A tryptophan on a strand, flanked by helices and loops, is the most distinctive residue of this site on phosphoglycolate phosphatase from Neisseriaceae. All structures and binding outcomes here are computed, and none has been tested by experiment.

Target sequence: MKKPYQLLIFDWDGTLADSTAQIVEGVQNAFREHGLNQPTEEDIRQIIGLSLNEAIARLHPGLPARQTEALIDAYRQHYFHRRPPTILFAQAAAALPRLQQHYWLAVATGKSRRGLDLALQETASAHYFLSTRTVDECAAKPQPEMVLSICDELGVAPADALVIGDTTHDLNMAYNARCHAVSVTTGAHAAAQLQTVPHQAMLGGIQDLLRWLNIPNG

Starting minibinder: MPRRPISEREIRRIMRLFEDEYNAELFPRRRRGMSASDLRRLAVDYLAGFREFLSEYYPPDSPDFRRYARIFSRLIRESEYERFERVIRR

In silico complex, binder last:
Amino acid sequence: MKKPYQLLIFDWDGTLADSTAQIVEGVQNAFREHGLNQPTEEDIRQIIGLSLNEAIARLHPGLPARQTEALIDAYRQHYFHRRPPTILFAQAAAALPRLQQHYWLAVATGKSRRGLDLALQETASAHYFLSTRTVDECAAKPQPEMVLSICDELGVAPADALVIGDTTHDLNMAYNARCHAVSVTTGAHAAAQLQTVPHQAMLGGIQDLLRWLNIPNG
Amino acid sequence: MPRRPISEREIRRIMRLFEDEYNAELFPRRRRGMSASDLRRLAVDYLAGFREFLSEYYPPDSPDFRRYARIFSRLIRESEYERFERVIRR
């Protein structure tokens, strides 16, 4: 018998989209172009899923607002004009049609609205999701607003929703919303780090979500 | 302007009218084989319509608004899954 959630709320980068390496490269390029020491890949992985302002504040504390804005602009220029198109993890692309048959689906992401809309277009996946939230509409993770806003729109109690994400920011967002969560190890945060936040299960990827939810084969 | 009072009986009567209209649109579209995504869009339209109705009587962040919105949402979901399963089995 499938698990009785009514709504699945996905993170995008590192959860559905195979994008972690591209984000790391984009951030490093922006810092280098502005004469700043490039953050390590590990440091950048820690902030994936946060807003760009919060991410830069963690990567370079005390950076003046003008320089922060310039880094954001450089990253956006790369994102919208230079990077390869977004692709989904193959196993996520295969699972979404089956998940849609059993649950309402939504996205909560640290991207801007423009960024998410472009990614949905590039992956041809917008039709799966009844609702989406970005940092343009809501407070950034780990604040619960994205989850609570989606739940209010769709008339689903947070206790009946499940958050799926690849970072502790996702897990903390779910906790703050009093919502269940599972993690995937396909993205920014390592398994050991994910285990520091209580949640229902740690999965190898979205394909494993089908089994964990007890969705029948075929 | 204070919102107009409404009884629970009247809200549930109107909720049933919304549900009946939804089902009248849902089932013919399902028989014609419309995609799950198109049927989900119909659900979102009806949820938004019912929330607009509720807003005439309750603030959107109030417990009563959330309670009724959640009841209607569950009715919509039950129509999508339970009745779809019965049609497929036949």
């Amino acid at each position: 018998m499938k698990k009785p959630y009514q709504l699945l709320i996905f993170d995008w980068d590192g959860t559905l989209a195979d994008s972690t390496a591209q984000i790391v490269e984009g951030v490093q390029n922006a810092f280098r172009e502005h004469g700043l020491n490039q953050p390590t890949e590990e440091d950048i992985r820690q902030i994936i899923g946060l807003s760009l302002n919060e991410a830069i504040a963690r990567l370079h504390p005390g950076l003046p607002a003008r320089q922060t804005e310039a880094l954001i602009d450089a990253y956006r220029q790369h994102y919208f004009h230079r990077r390869p198109p977004t692709i989904l993890f193959a196993q996520a692309a295969a699972a979404l049609p089956r998940l849609q048959q059993h649950y309402w689906l939504a996205v909560a992401t640290g991207k801007s609205r423009r960024g998410l809309d472009l990614a949905l277009q590039e992956t041809a996946s917008a039709h799966y999701f009844l609702s989406t939230r970005t940092v343009d509409e809501c407070a950034a993770k780990p604040q619960p607003e994205m989850v609570l806003s989606i739940c209010d729109e769709l008339g689903v109690a947070p206790a009946d929703a499940l958050v799926i994400g690849d970072t502790t920011h996702d897990l903390n967002m779910a906790y703050n919303a009093r919502c269940h969560a599972v993690s995937v190890t396909t993205g920014a945060h390592a398994a050991a780090q994910l285990q520091t936040v209580p949640h229902q299960a740690m999965l190898g990827g979205i394909q494993d979500l089908l089994r964990w939810l007890n969705i029948p084969n075929g | 302007m204070p919102r107009r009072p409404i009884s629970e009986r009247e809200i549930r009567r109107i909720m049933r009218l919304f549900e009946d209209e939804y089902n009248a649109e849902l089932f013919p579209r399902r028989r014609r084989g419309m995609s799950a995504s198109d049927l989900r869009r119909l659900a979102v339209d009806y949820l938004a319509g019912f929330r607009e109705f509720l807003s005439e009587y309750y603030p959107p962040d109030s417990p009563d608004f959330r309670r009724y919105a959640r009841i209607f949402s569950r009715l919509i979901r039950e129509s999508e899954y339970e009745r779809f399963e019965r049609v497929i089995r036949r």

The binder meets this tryptophan, target W104, with helix 2 (including positions 36 to 51) and helix 3 (including 66 to 88). Each trial alters the best design so far, called the template.

Problem: Binder A69 grazes target G155, R70 rests against target G155 and A157, and I76 touches target W104. What do A69Y, R70A and I76V do?

Solution: Predicted binding is reduced, so the template stays. Y69 hydrogen-bonds to the target E153 backbone and V76 still meets the tryptophan, but A70 gives up most of the arginine's packing and binder L47 leaves target L154. These losses may outweigh the gains.

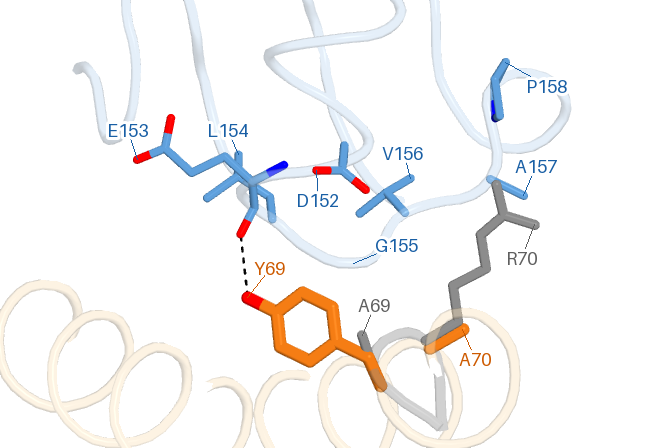
A69Y and R70A beside target E153 to A157, with old side chains gray, new ones orange and target residues blue. Only one of the repeated predictions is pictured each time, with dashes for its possible hydrogen bonds; some don't hold up in repeat predictions, and the text doesn't count them.

Problem: Binder R66 forms a salt bridge with target D152, R70 covers target G155 and A157, and R77 lies against target Q6 and W104. How do R66Y, R70Y and R77Q fare?

Solution: The variant is far inferior by the score and is dropped. It has no reliable placement, though removing three positive charges, including the salt bridge, is a plausible cause.

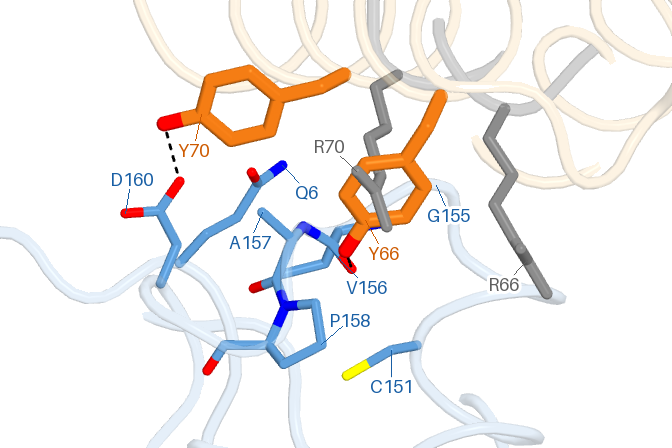
R66Y and R70Y near target G155, A157 and D160.

Problem: Binder A36 brushes target Q100, S73 hydrogen-bonds to the target backbone at L154 and G155, and R77 meets target Q6 and W104. What follows from A36T, S73Y and R77L?

Solution: This design is predicted to bind much worse and is set aside. Its docking is uncertain. Tyrosine may be too large where serine approaches the backbone, but that substitution is not isolated.

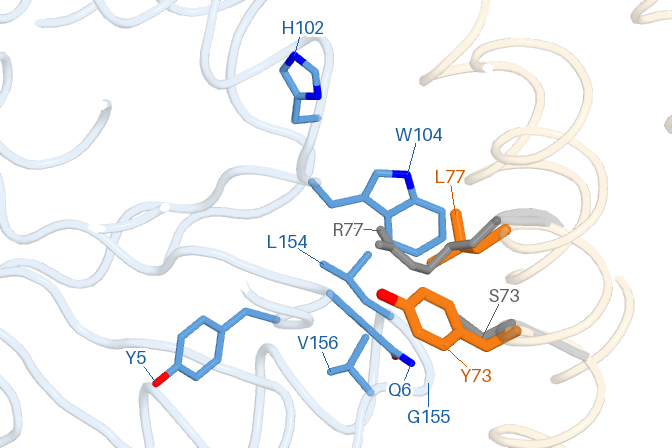
S73Y and R77L laid onto the template's pose, near target Q6, W104 and G155.

Problem: Binder R40 bonds to the target Q100 backbone and touches W104 and L130, S73 bonds to target L154 and G155, and Y81 contacts target H102. What about R40K, S73M and Y81F?

Solution: Predicted binding is greatly reduced, and the template stands. No dependable complex emerges. Methionine lacks serine's hydroxyl and lysine offers fewer hydrogen-bonding options than arginine, so either could contribute.

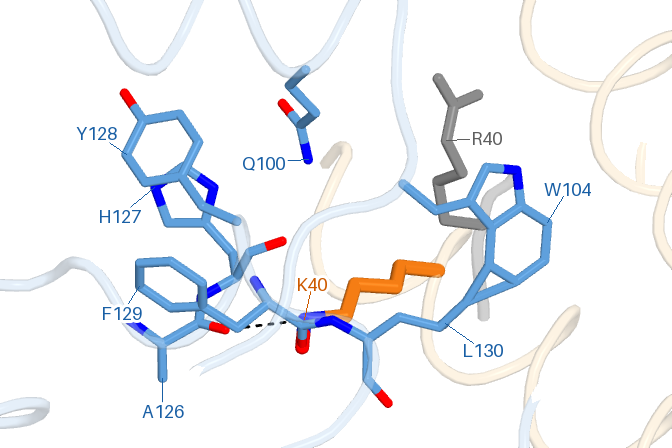
R40K among target Q100, W104 and L130.

Problem: Binder R40 and R51 hydrogen-bond to the target backbone at Q100 and D152, respectively. What is the effect of R40D and R51K?

Solution: The pair is predicted to weaken binding sharply and is discarded. The geometry is unresolved, but a short, negative aspartate seems poorly suited to replace a long hydrogen-bond donor.

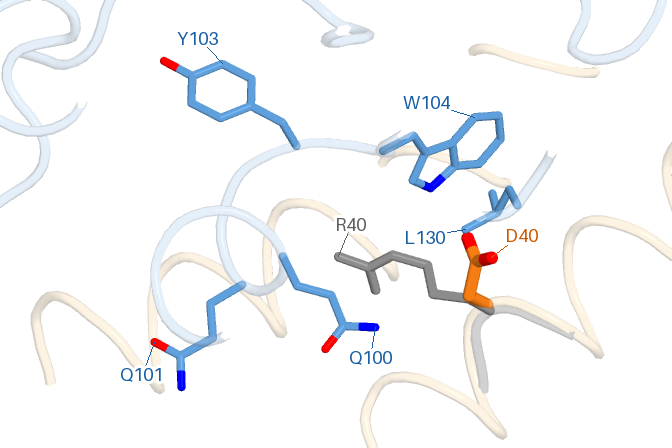
R40D laid onto the template's pose, near target Q100, W104 and L130.

Problem: Binder A36 skims target Q100, L47 sits against target W104 and L154, and R51 bonds to the target D152 backbone. How do A36S, L47Y and R51D compare?

Solution: By the score they are far inferior, and none is kept. Without a credible complex, the reasons are conjecture: aspartate may repel target D152 and E153, and tyrosine may crowd the tryptophan.

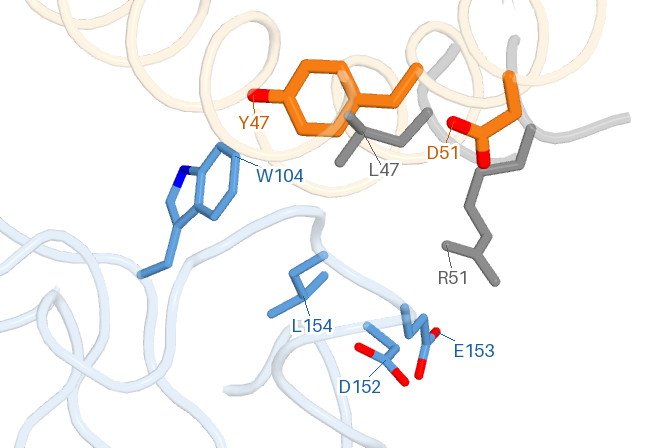
L47Y and R51D facing target W104, D152, E153 and L154.

Problem: Binder R74 makes a salt bridge with target D160, and Y81 leans on target H102. What happens with R74K and Y81F?

Solution: Predicted binding is improved, and this becomes the template. K74 holds no lasting contact and binder R40 leaves the tryptophan, but F81 spreads across target Q101, H102, Y103 and W104. Shedding the hydroxyl probably lets the ring settle there, although the substitutions are tested together. The D160 bridge appears dispensable.

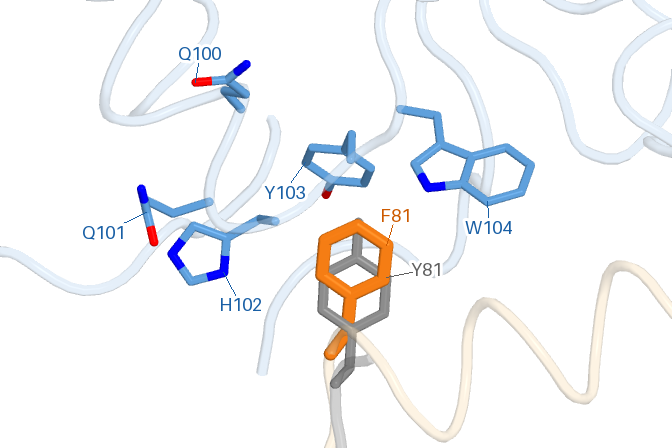
Y81F alongside target Q100 to W104.

Problem: Binder Y22, on helix 1, has no stable target contact, R70 touches target G155 and A157, and F81 spans target Q101 to W104. What do Y22F, R70Y and F81Y bring?

Solution: The variant is predicted to bind far worse, so the template remains. F22 stays uninvolved and Y70 lies along target G155 to A157, but Y81 leaves its patch and only grazes target K2. Binder S37 also loses a hydrogen bond to target H127, and binder I76 loses the tryptophan. The restored hydroxyl may explain part of the decline.

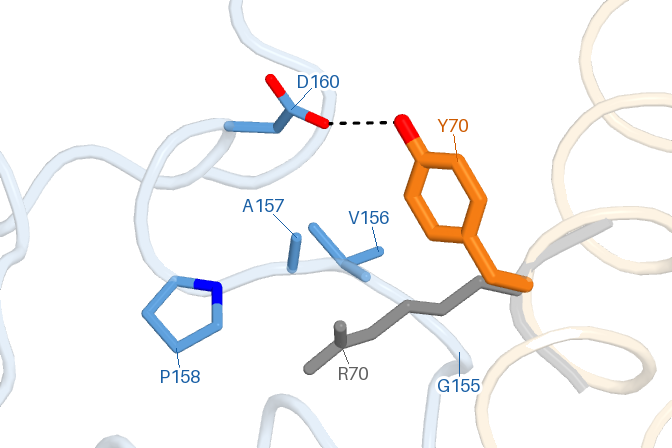
R70Y over target G155, V156 and A157.

Problem: Binder R51 bonds to the target D152 backbone, A69 brushes target G155, and F81 covers target Q101 to W104. How does the template respond to R51A, A69L and F81Y?

Solution: Predicted binding is heavily reduced, and the set is dropped. No trustworthy arrangement is found. Losing the arginine's hydrogen bond and making the ring more polar could both matter.

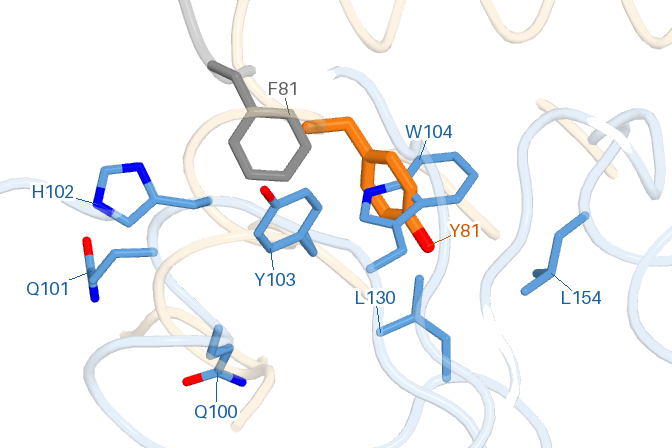
F81Y laid onto the template's pose, beside target Q101 to W104.

Problem: Binder A36 now rests on target Q100, R41 skims target F129, and L47 contacts target W104 and L154. What comes of A36V, R41H and L47V?

Solution: The result is superior by the score, and all three enter the template. V36 keeps target Q100 and H41 meets target L130. V47 makes only light contact, while binder V44 gains target W104 and L154. Helix 2 may seat better with this combination, despite some lost contacts on helix 3.

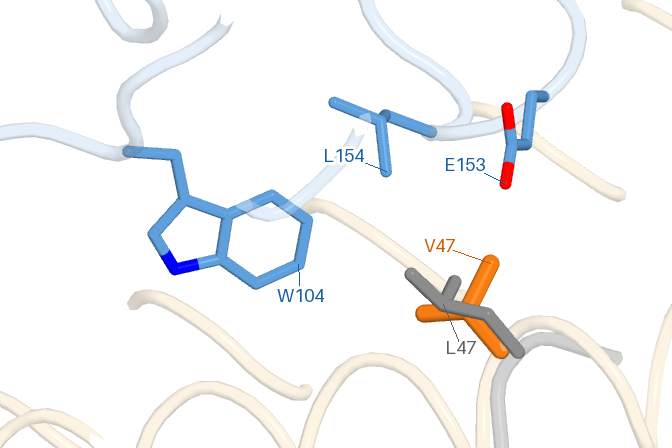
L47V near target W104, E153 and L154.

Problem: Binder S37 hydrogen-bonds to target Q100 and H127, A43 grazes target W104, and R51 engages target D152 and E153. What do S37A, A43M and R51Y change?

Solution: They are predicted to weaken binding greatly and are not retained. The binder's position is uncertain, but losing the serine and arginine hydrogen bonds could loosen helix 2 at two points.

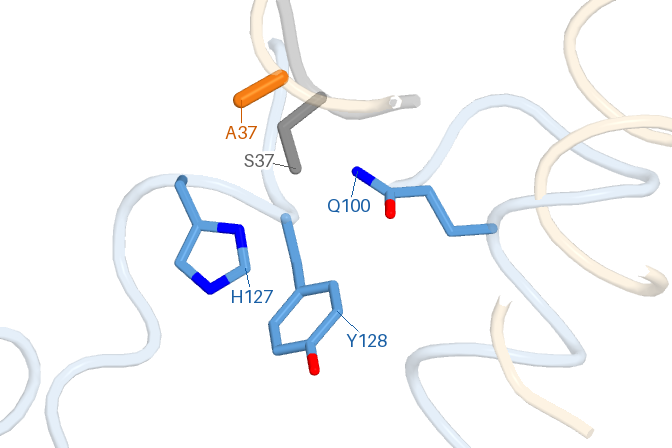
S37A laid onto the template's pose, near target Q100 and H127.

Problem: Binder V36 touches target Q100, A69 skims target G155, and S73 bonds to the target L154 backbone. Where do V36K, A69T and S73Q lead?

Solution: The design is far inferior by the score, leaving the template as it is. No convincing complex is obtained. Glutamine can hydrogen-bond, so any trouble at position 73 may concern size as well as polarity.

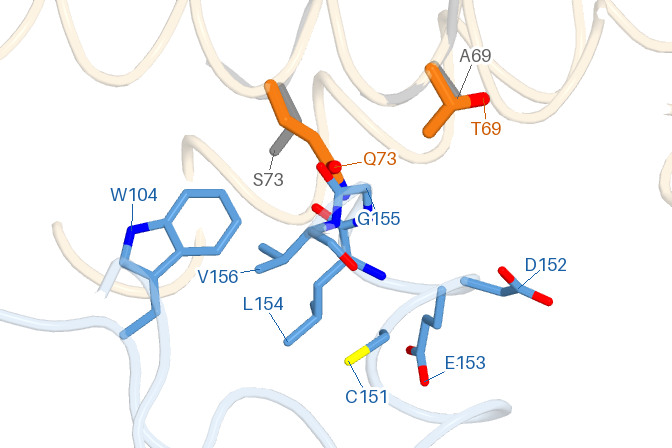
S73Q and A69T laid onto the template's pose, near target L154 and G155.

Problem: Binder S37 bonds to target Q100 and H127, R70 lies on target G155 and A157, and S73 meets target L154 and G155. What about S37Y, R70S and S73L?

Solution: Much worse binding is predicted, and nothing carries forward. New contacts cannot be assigned, though bulky replacements for both serines plausibly obstruct close approach.

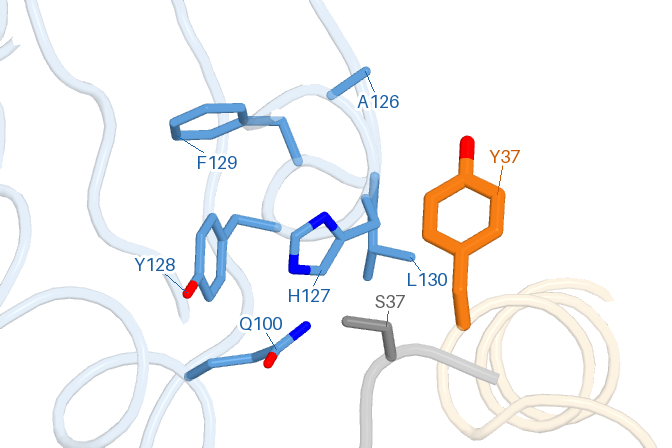
S37Y beside target Q100, H127 and Y128.

Problem: Binder R40 bonds to the target backbone at Q100 and Q101, A69 grazes target G155, and R70 contacts target G155 and A157. How do R40Q, A69V and R70I fare?

Solution: Predicted binding is essentially unchanged, so the template stays. Q40 hydrogen-bonds to target Q100 and touches W104 and L130, V69 makes slight contact, and I70 keeps the arginine's partners. This suggests that neither position 40 nor 70 requires a charge.

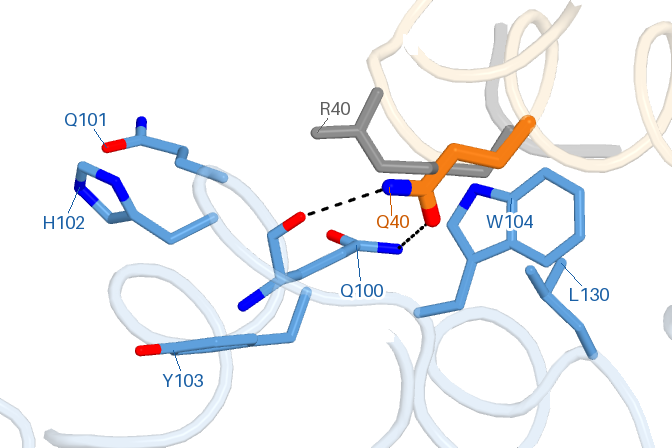
R40Q among target Q100, Q101, W104 and L130.

Problem: Binder R40 bonds to target Q100 and Q101, while R77 bonds to target Q6 and rests on W104. What results from R40Q with R77L?

Solution: The variant is about level by the score and is not adopted. Q40 retains the target Q100 backbone bond, and L77 lies against target Q6 and W104. Nonpolar contact may be the main contribution at position 77.

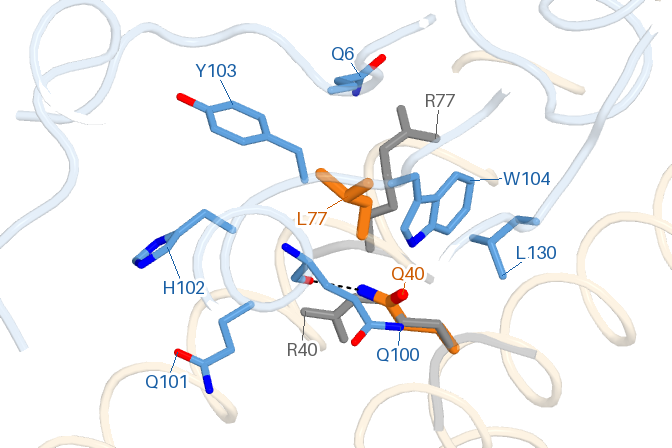
R40Q and R77L near target Q6, Q100 and W104.

Problem: Binder P28 on helix 1, and E85 and I88 on helix 3, have no persistent target contacts. What do P28A, E85D and I88R do?

Solution: Together they are predicted to strengthen binding, and they join the template. The new residues also stay off the interface, so contacts do not explain the gain. Replacing proline might steady helix 1.

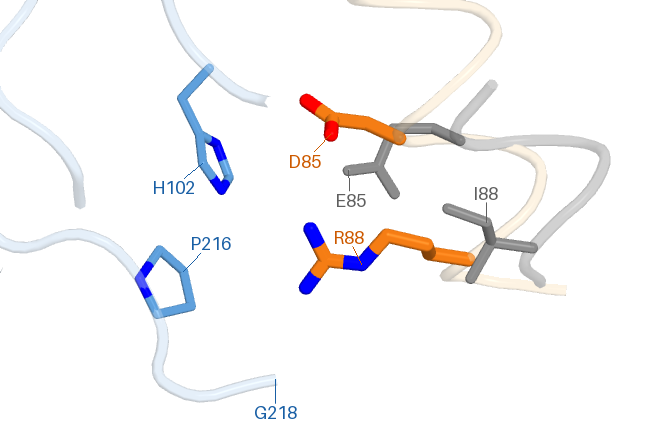
I88R and E85D with target H102, P216 and G218.

This last template is the best design overall and is predicted to bind far better than the start, with a confidently modelled interface. It carries P28A, A36V, R41H, L47V, R74K, Y81F, E85D and I88R.

Final sequence: MPRRPISEREIRRIMRLFEDEYNAELFARRRRGMSVSDLRHLAVDYVAGFREFLSEYYPPDSPDFRRYARIFSKLIRESEFERFDRVRRR

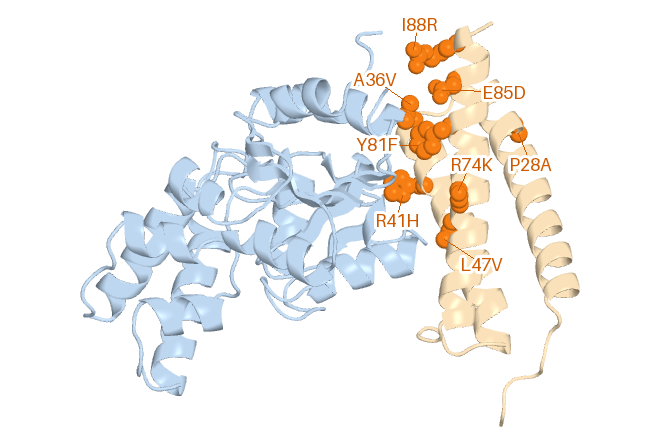
The final complex, with the target pale blue, the binder pale orange and side chains that differ from the start as orange spheres.

The predictions favor a binder that surrounds target W104 with nonpolar surface from V44, F81 and the long side chain of R77, while E80 accepts a hydrogen bond from it. Nearby, they favor valines at binder 36 and 47, together with H41 against target L130. Small hydroxyl side chains suit binder 37, facing target Q100 and H127, and binder 73, facing the target backbone at L154 and G155. Binder R51 and R66 hold target D152 through a backbone hydrogen bond and a salt bridge. There is more freedom at binder 40, which accepts arginine or glutamine as a donor, and at 70 and 77, where isoleucine and leucine, respectively, preserve the packing.

Because the substitutions come in groups, the warnings are inferences. The predictions argue against enlarging either serine, replacing R51 or R66, or placing aspartate at binder 40 or tyrosine at binder 47, 70 or 81.